A single phenylalanine sits on a helix of our target, in a site made of small and branched hydrophobic side chains along with arginines and glutamates. The target is the bacterial UPF0758 protein Glov_0523.

Here is its sequence: MSNNAIKDWPEDERPREKLLKRGAAALSDAELLALVLRTGDAAAGKSAIDLGRELLERFDGNLRELAQAELNELQQIKGLGLAKAASIKAAFTLGKRFQARRLETLERFTSPAQVFDFFHHELRDNRKELFLTLLLDGKNRITRKVQVSEGSLNQSIVHPREVFAPAVRESAAAVIFIHNHPSGDPAPSREDHEITRRLNEAGEILGIKVLDHIIIGDGAYFSFVESGLL

And here is the minibinder we start from: NRIPRRFLRFMLRVFRELGDEELLREAEELLERFDRSPDKSRNGRRRSSSRDRRDRERFLLDMLDLLDRFYDALWRLRRR

Here is the predicted structure of the unmutated complex.
Amino acid sequence: MSNNAIKDWPEDERPREKLLKRGAAALSDAELLALVLRTGDAAAGKSAIDLGRELLERFDGNLRELAQAELNELQQIKGLGLAKAASIKAAFTLGKRFQARRLETLERFTSPAQVFDFFHHELRDNRKELFLTLLLDGKNRITRKVQVSEGSLNQSIVHPREVFAPAVRESAAAVIFIHNHPSGDPAPSREDHEITRRLNEAGEILGIKVLDHIIIGDGAYFSFVESGLL
Amino acid sequence: NRIPRRFLRFMLRVFRELGDEELLREAEELLERFDRSPDKSRNGRRRSSSRDRRDRERFLLDMLDLLDRFYDALWRLRRR
Repeated sequence: MSNNAIKDWPEDERPREKLLKRGAAALSDAELLALVLRTGDAAAGKSAIDLGRELLERFDGNLRELAQAELNELQQIKGLGLAKAASIKAAFTLGKRFQARRLETLERFTSPAQVFDFFHHELRDNRKELFLTLLLDGKNRITRKVQVSEGSLNQSIVHPREVFAPAVRESAAAVIFIHNHPSGDPAPSREDHEITRRLNEAGEILGIKVLDHIIIGDGAYFSFVESGLL
Repeated sequence: NRIPRRFLRFMLRVFRELGDEELLREAEELLERFDRSPDKSRNGRRRSSSRDRRDRERFLLDMLDLLDRFYDALWRLRRR
């Protein structure tokens, strides 16, 4: 396009223009997929955004399932050939590698703010309460992140065995607990206080230090240590 | 190692009051295993071997299982 005029795209369906004017965060998942796909399929009468919507519908809007799809499974969508399927797979593979490299840069625990900054974006918007344990060695290096539970708001149960079994098996010197409040309010509930007390007692019995419990909300966090509750 | 022993004895008292003979027996067996622990031979100058590490791991996992059941029992008492 020597003149930058892509005239065959409807203006309200131009993901590239939306990206340039409003930034990547303004795009829907289907619009992002359309950018990866680049073009639609003229033989089927489908735009790139039509193909992106079909991808999402095929996997019930679940990006994790879409990311795990094999190349031949992706190609079952008419208009999505090997080249487009490879582009989709490459995009999700790069995203997976980015997340793995991000955890390595965290490396050592220095503060609750560091943990909040690292996890805030990915946990803040989750509709379910997730409970994570960071395992640390004797030099305060973060060696592993373990998801302990994913439950409904009223049925999330955190048991000492499920929390500490990975730490015992890997001989962790310390742990940090992280969970999110889907409400966006990081203030601990009575149940959060009780769970924290139970887990701290278990850690003392096992000889594994509980360094903090950090609750992530929308733009804010609560640290049990900073609040004097640990 | 005082904390694990003290907590095991507290669990024994609770299980006795509940009348749960199976849990009481399990807690007593864990206390006996703790008392036989290599920690009593600390002056032996032994470094942790792979077998010693696996034995300690198994004990700690069994302790965690008992802790889960203890907290469940305690929760039921608080509901009364």

Every structure and binding outcome here is a computer prediction, and none has been measured at the bench. The binder has 80 residues, so higher numbers belong to the target, and lower ones to the binder unless I say otherwise. We compare each design with the best so far, called the reference. At first that is the starting binder, which cannot be placed on the target with confidence.

We begin with L64F, in the binder's third helix, and it is predicted to bind worse. An aromatic ring takes the place of a leucine, but neither version has a reliable placement, so contacts cannot tell us why.

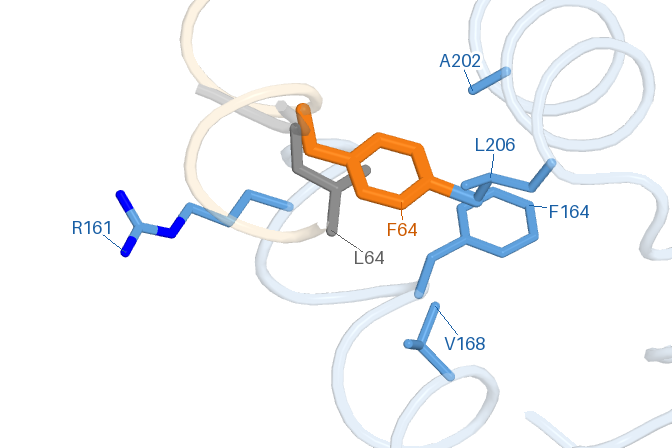
L64F, with the old binder laid onto the new pose, showing the old side chain in gray, the new in orange, and target R161, F164, V168, A202 and L206 in blue. Each close-up shows one of several predicted models, with close polar atoms joined by dashes; the text goes by what most predictions agree on, which may be fewer bonds.

Further along that helix, Y71S+D72L also gives worse predicted binding. It removes a ring and a negative charge together, and with the binder's position still uncertain, we cannot blame either.

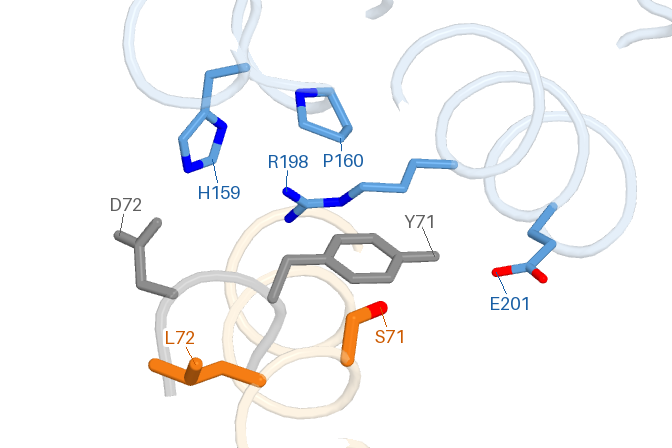
Y71S+D72L beside target H159, P160, R198 and E201.

F10R+N43A is predicted to bind better and becomes the reference. The binder now takes up a definite position. R10, on its first helix, forms a salt bridge with target E201, which phenylalanine could not do, while A43, in a loop, makes no lasting contact. The charge pair is the likelier cause, though the two replacements arrive together.

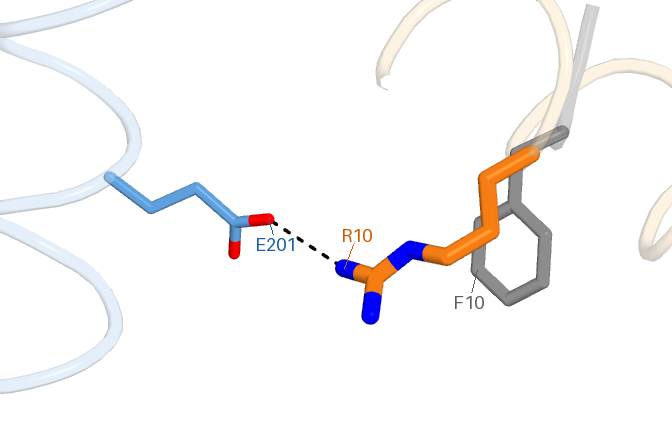
F10R with target E201.

With L64V+Y71E, the prediction is for worse binding. In the reference, L64 nestles among target P160, R161, L206 and F164, the phenylalanine we opened on. Y71 lies against P160 and R198 and hydrogen-bonds to E201. After the change, the placement becomes unreliable. Valine may be too short for its hollow, and glutamate may be repelled by E201.

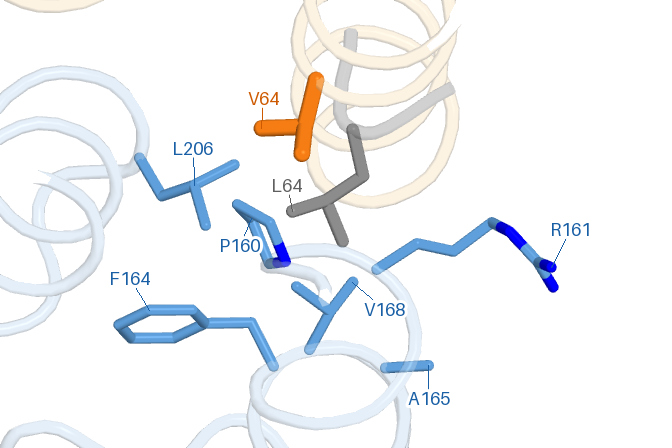
L64V laid onto the earlier pose, among target P160, R161, F164, A165, V168 and L206.

Now take R2N, near the binder's amino terminus. It is predicted to bind better, and we carry it forward. The arginine only grazes target I205 and the asparagine has no consistent partner, so the contacts leave this gain unexplained.

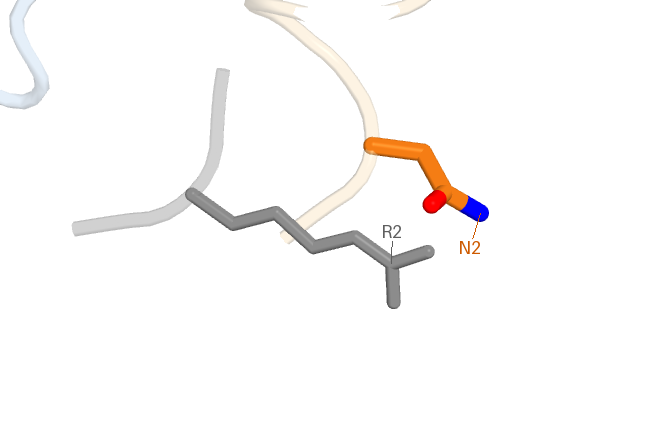
R2N, with the old binder laid onto the new pose and no target residue near enough to draw.

P38E+L67M leaves predicted binding about the same, so the reference stands. Loop position 38 has no regular contact with either side chain, and methionine at 67 rests on target A202 and I205 just as leucine does.

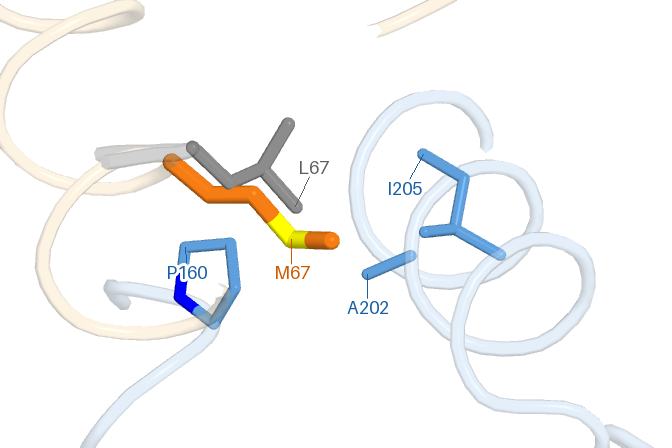
L67M beside target P160, A202 and I205.

The design with L67A+Y71R is predicted to bind far worse. L67 had covered target A202 and I205, and Y71 had engaged P160, R198 and E201, but now the binder has no dependable position. Alanine gives up hydrophobic surface and arginine brings a positive charge near R198, and either could be responsible.

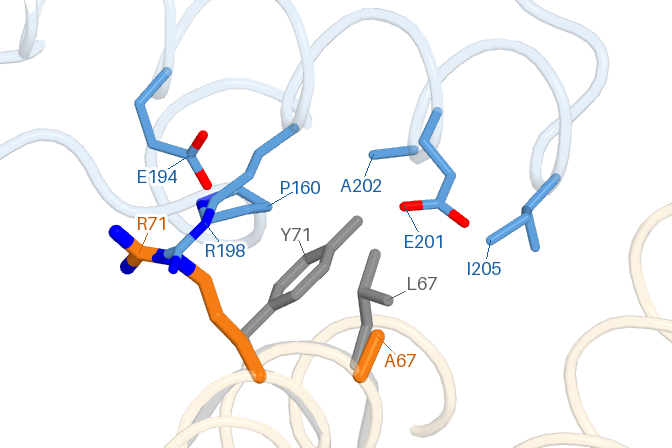
L67A+Y71R laid onto the earlier pose, with target P160, E194, R198, E201, A202 and I205.

What about L67M alone? Predicted binding is essentially unchanged, and we keep the leucine. Methionine retains target A202 and I205 and also reaches L206, to no evident benefit. Either of these sizeable hydrophobic side chains seems to serve.

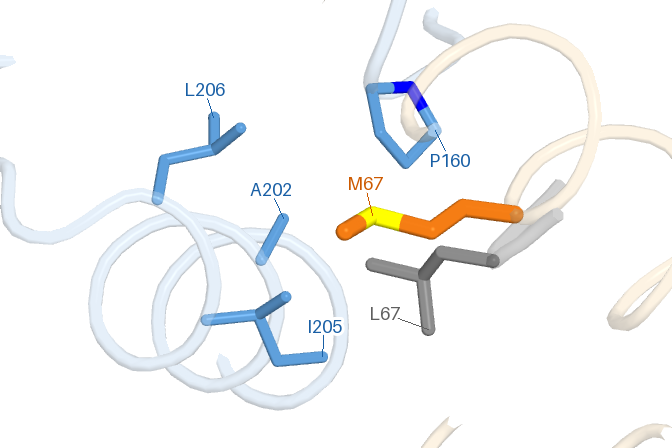
L67M with target P160, A202, I205 and L206.

Next comes D65E+Y71I, for which predicted binding is far worse. E65 keeps the salt bridge to target R161 but loses the aspartate's packing against it. I71 still meets P160 and R198 and adds A202, but has no hydroxyl to offer E201.

The whole binder also shifts. Its S50 and R53 find the target's E73, and L64 gains A165, while I3 leaves I205, L60 leaves L206, and the bridge from R10 to E201 breaks. The new contacts apparently cannot make up for the lost ones, which include both polar links to E201.

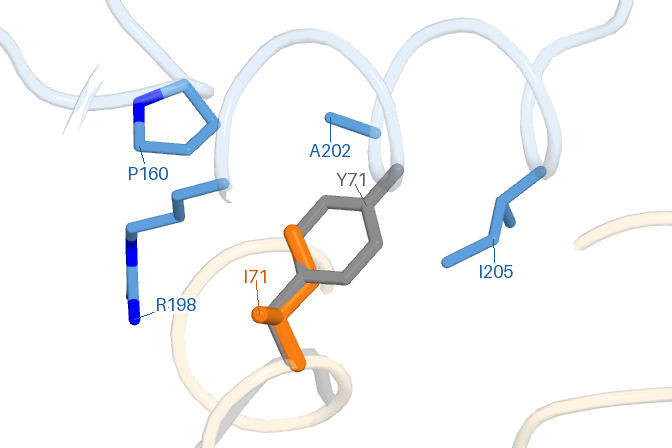
Y71I, with the old binder laid onto the new pose, near target P160, R198, A202 and I205.

F7V+L60M is predicted to bind worse. On the first helix, F7 spans target E201 and I205, whereas the smaller valine reaches only I205. M60 keeps the leucine's partners, V168 and L206. Elsewhere, D68 gains P160 and L64 loses F164. Thinner packing may be the cost, but we cannot assign it to one replacement.

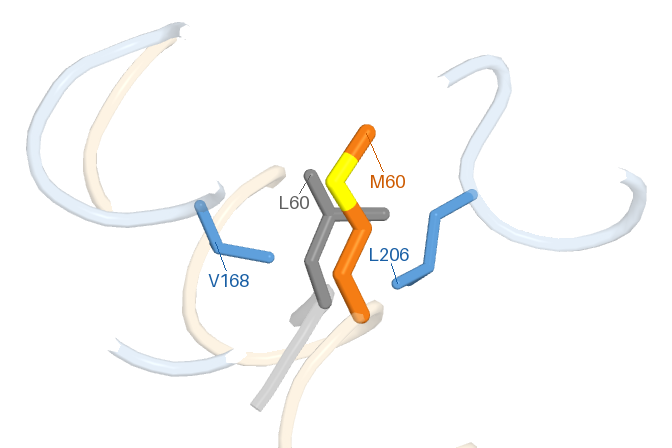
L60M beside target V168 and L206.

For L60A+D65T, both in the third helix, binding is predicted to be better, and this is our new reference. Alanine keeps target V168 and lets go of L206. Threonine exchanges the aspartate's packing and salt bridge with R161 for a hydrogen bond. So a design can improve while giving up contacts. Perhaps the helix seats more comfortably, though the contacts do not show why, or which replacement helps.

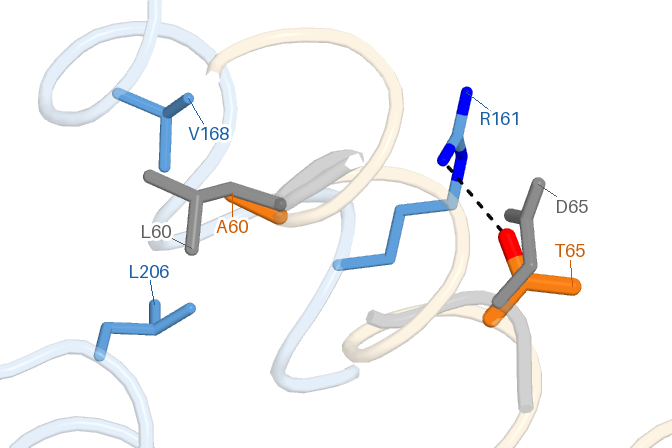
L60A+D65T with target R161, V168 and L206.

P4K, near the start of the first helix, makes predicted binding worse. Proline brushes target I205, and lysine brushes both I205 and L206. A charge may be unwelcome beside those hydrophobic residues, or proline may help the helix begin.

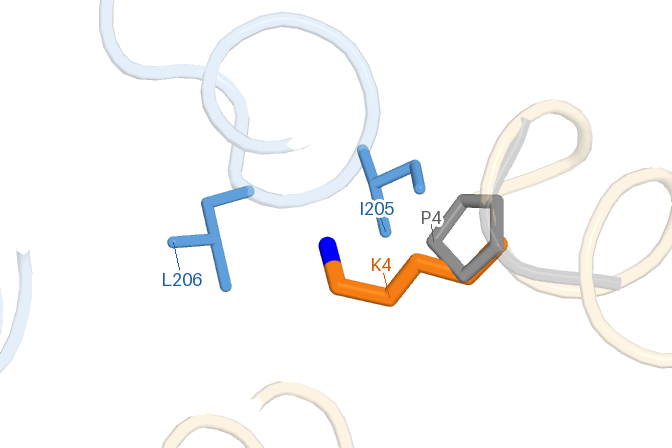
P4K near target I205 and L206.

L67E is predicted to bind far worse. The leucine's contacts with target A202 and I205 give way to a complex with no clear arrangement. Since methionine is tolerated here, the natural inference is that this patch needs nonpolar cover and resists a buried carboxylate.

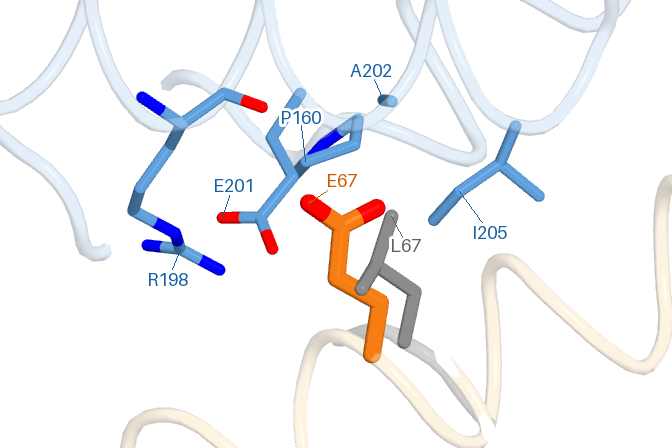
L67E among target P160, R198, E201, A202 and I205.

With Y71R by itself, predicted binding is again far worse. The tyrosine lies on target P160 and R198 and hydrogen-bonds to E201 and the backbone of R198. With arginine, the binder cannot be reliably placed. You might expect arginine to pair with E201, but this position seems to want a flat ring with a polar tip. That fits the losses in the designs carrying serine, glutamate or isoleucine here, although each had a second replacement.

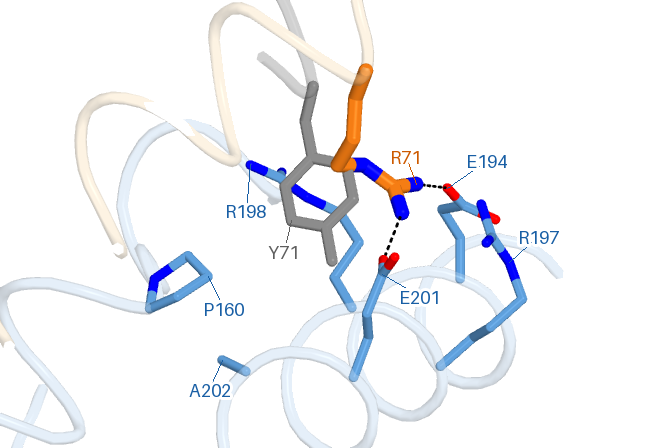
Y71R among target P160, E194, R197, R198, E201 and A202.

One helical turn along, W75D is predicted to bind better and joins the reference. The tryptophan has no persistent contact with the target, while aspartate forms a salt bridge with R198. Binder R78 also comes close to R198, but the new attraction appears to outweigh that repulsion.

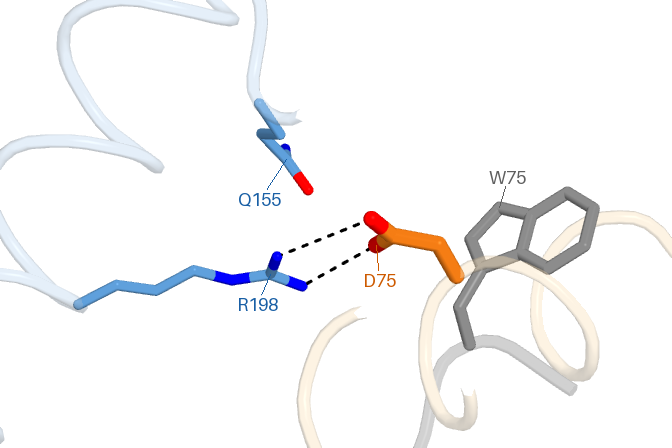
W75D with target Q155 and R198.

R46D makes no appreciable difference to predicted binding, so we keep the arginine. Neither side chain holds a contact from this loop, which is probably why reversing the charge matters so little.

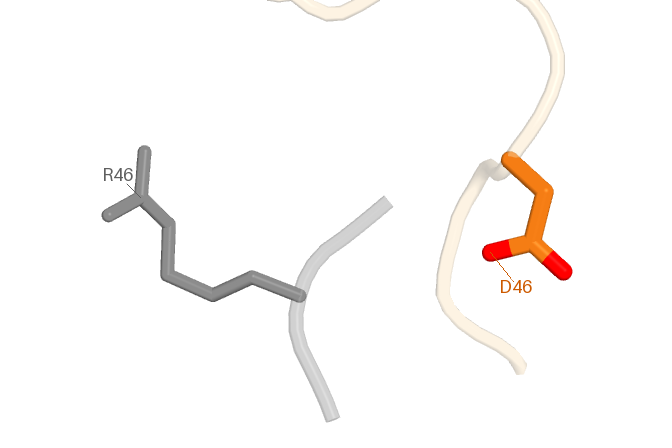
R46D, with the old binder laid onto the new pose and no target residue within drawing range.

The best design overall therefore carries R2N+F10R+N43A+L60A+D65T+W75D. It is predicted to bind far better than the start, with a confidently modelled interface.

Its sequence is: NNIPRRFLRRMLRVFRELGDEELLREAEELLERFDRSPDKSRAGRRRSSSRDRRDRERFALDMLTLLDRFYDALDRLRRR

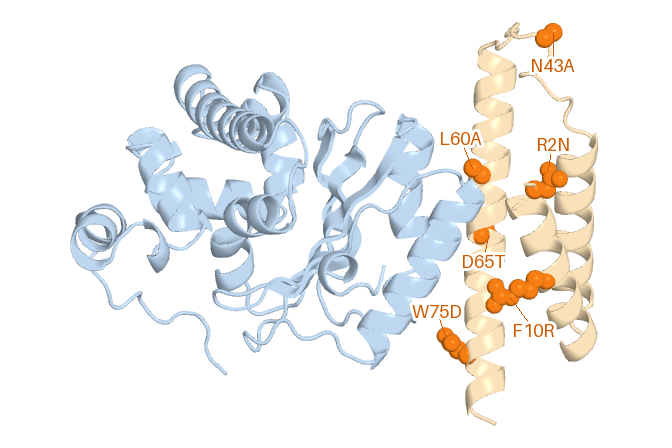
The final complex, with the target in pale blue, the binder in pale orange, and side chains that differ from the start as orange spheres.

So what does this target want from a binder? The predictions favor a helix with a hydrophobic middle. L64 sits among target P160, R161, F164 and L206, L67 covers P160, A202 and I205, and A60 and L61 extend the patch over V168. Position 67 accepts leucine or methionine. Position 71 does best with tyrosine, its ring against P160 and R198 and its hydroxyl at E201. From the first helix, I3 and F7 add cover for I205.

Around that core, the predictions favor polar partners for the target's charges: R10 for E201, D75 for R198, E57 for R169 and R78 for E194, with T65 and D68 hydrogen-bonding to R161. Of these, only D75 has its benefit shown by a single replacement.

They disfavor glutamate at 67, arginine at 71 and lysine at 4. Designs that shrink 7, 64 or 67, put phenylalanine at 64, or otherwise remove Y71 are also predicted to bind worse, though mostly with a second replacement present. The favored binder keeps its hydrophobic core and its tyrosine, and places its charges at the rim, opposite complementary charges on the target.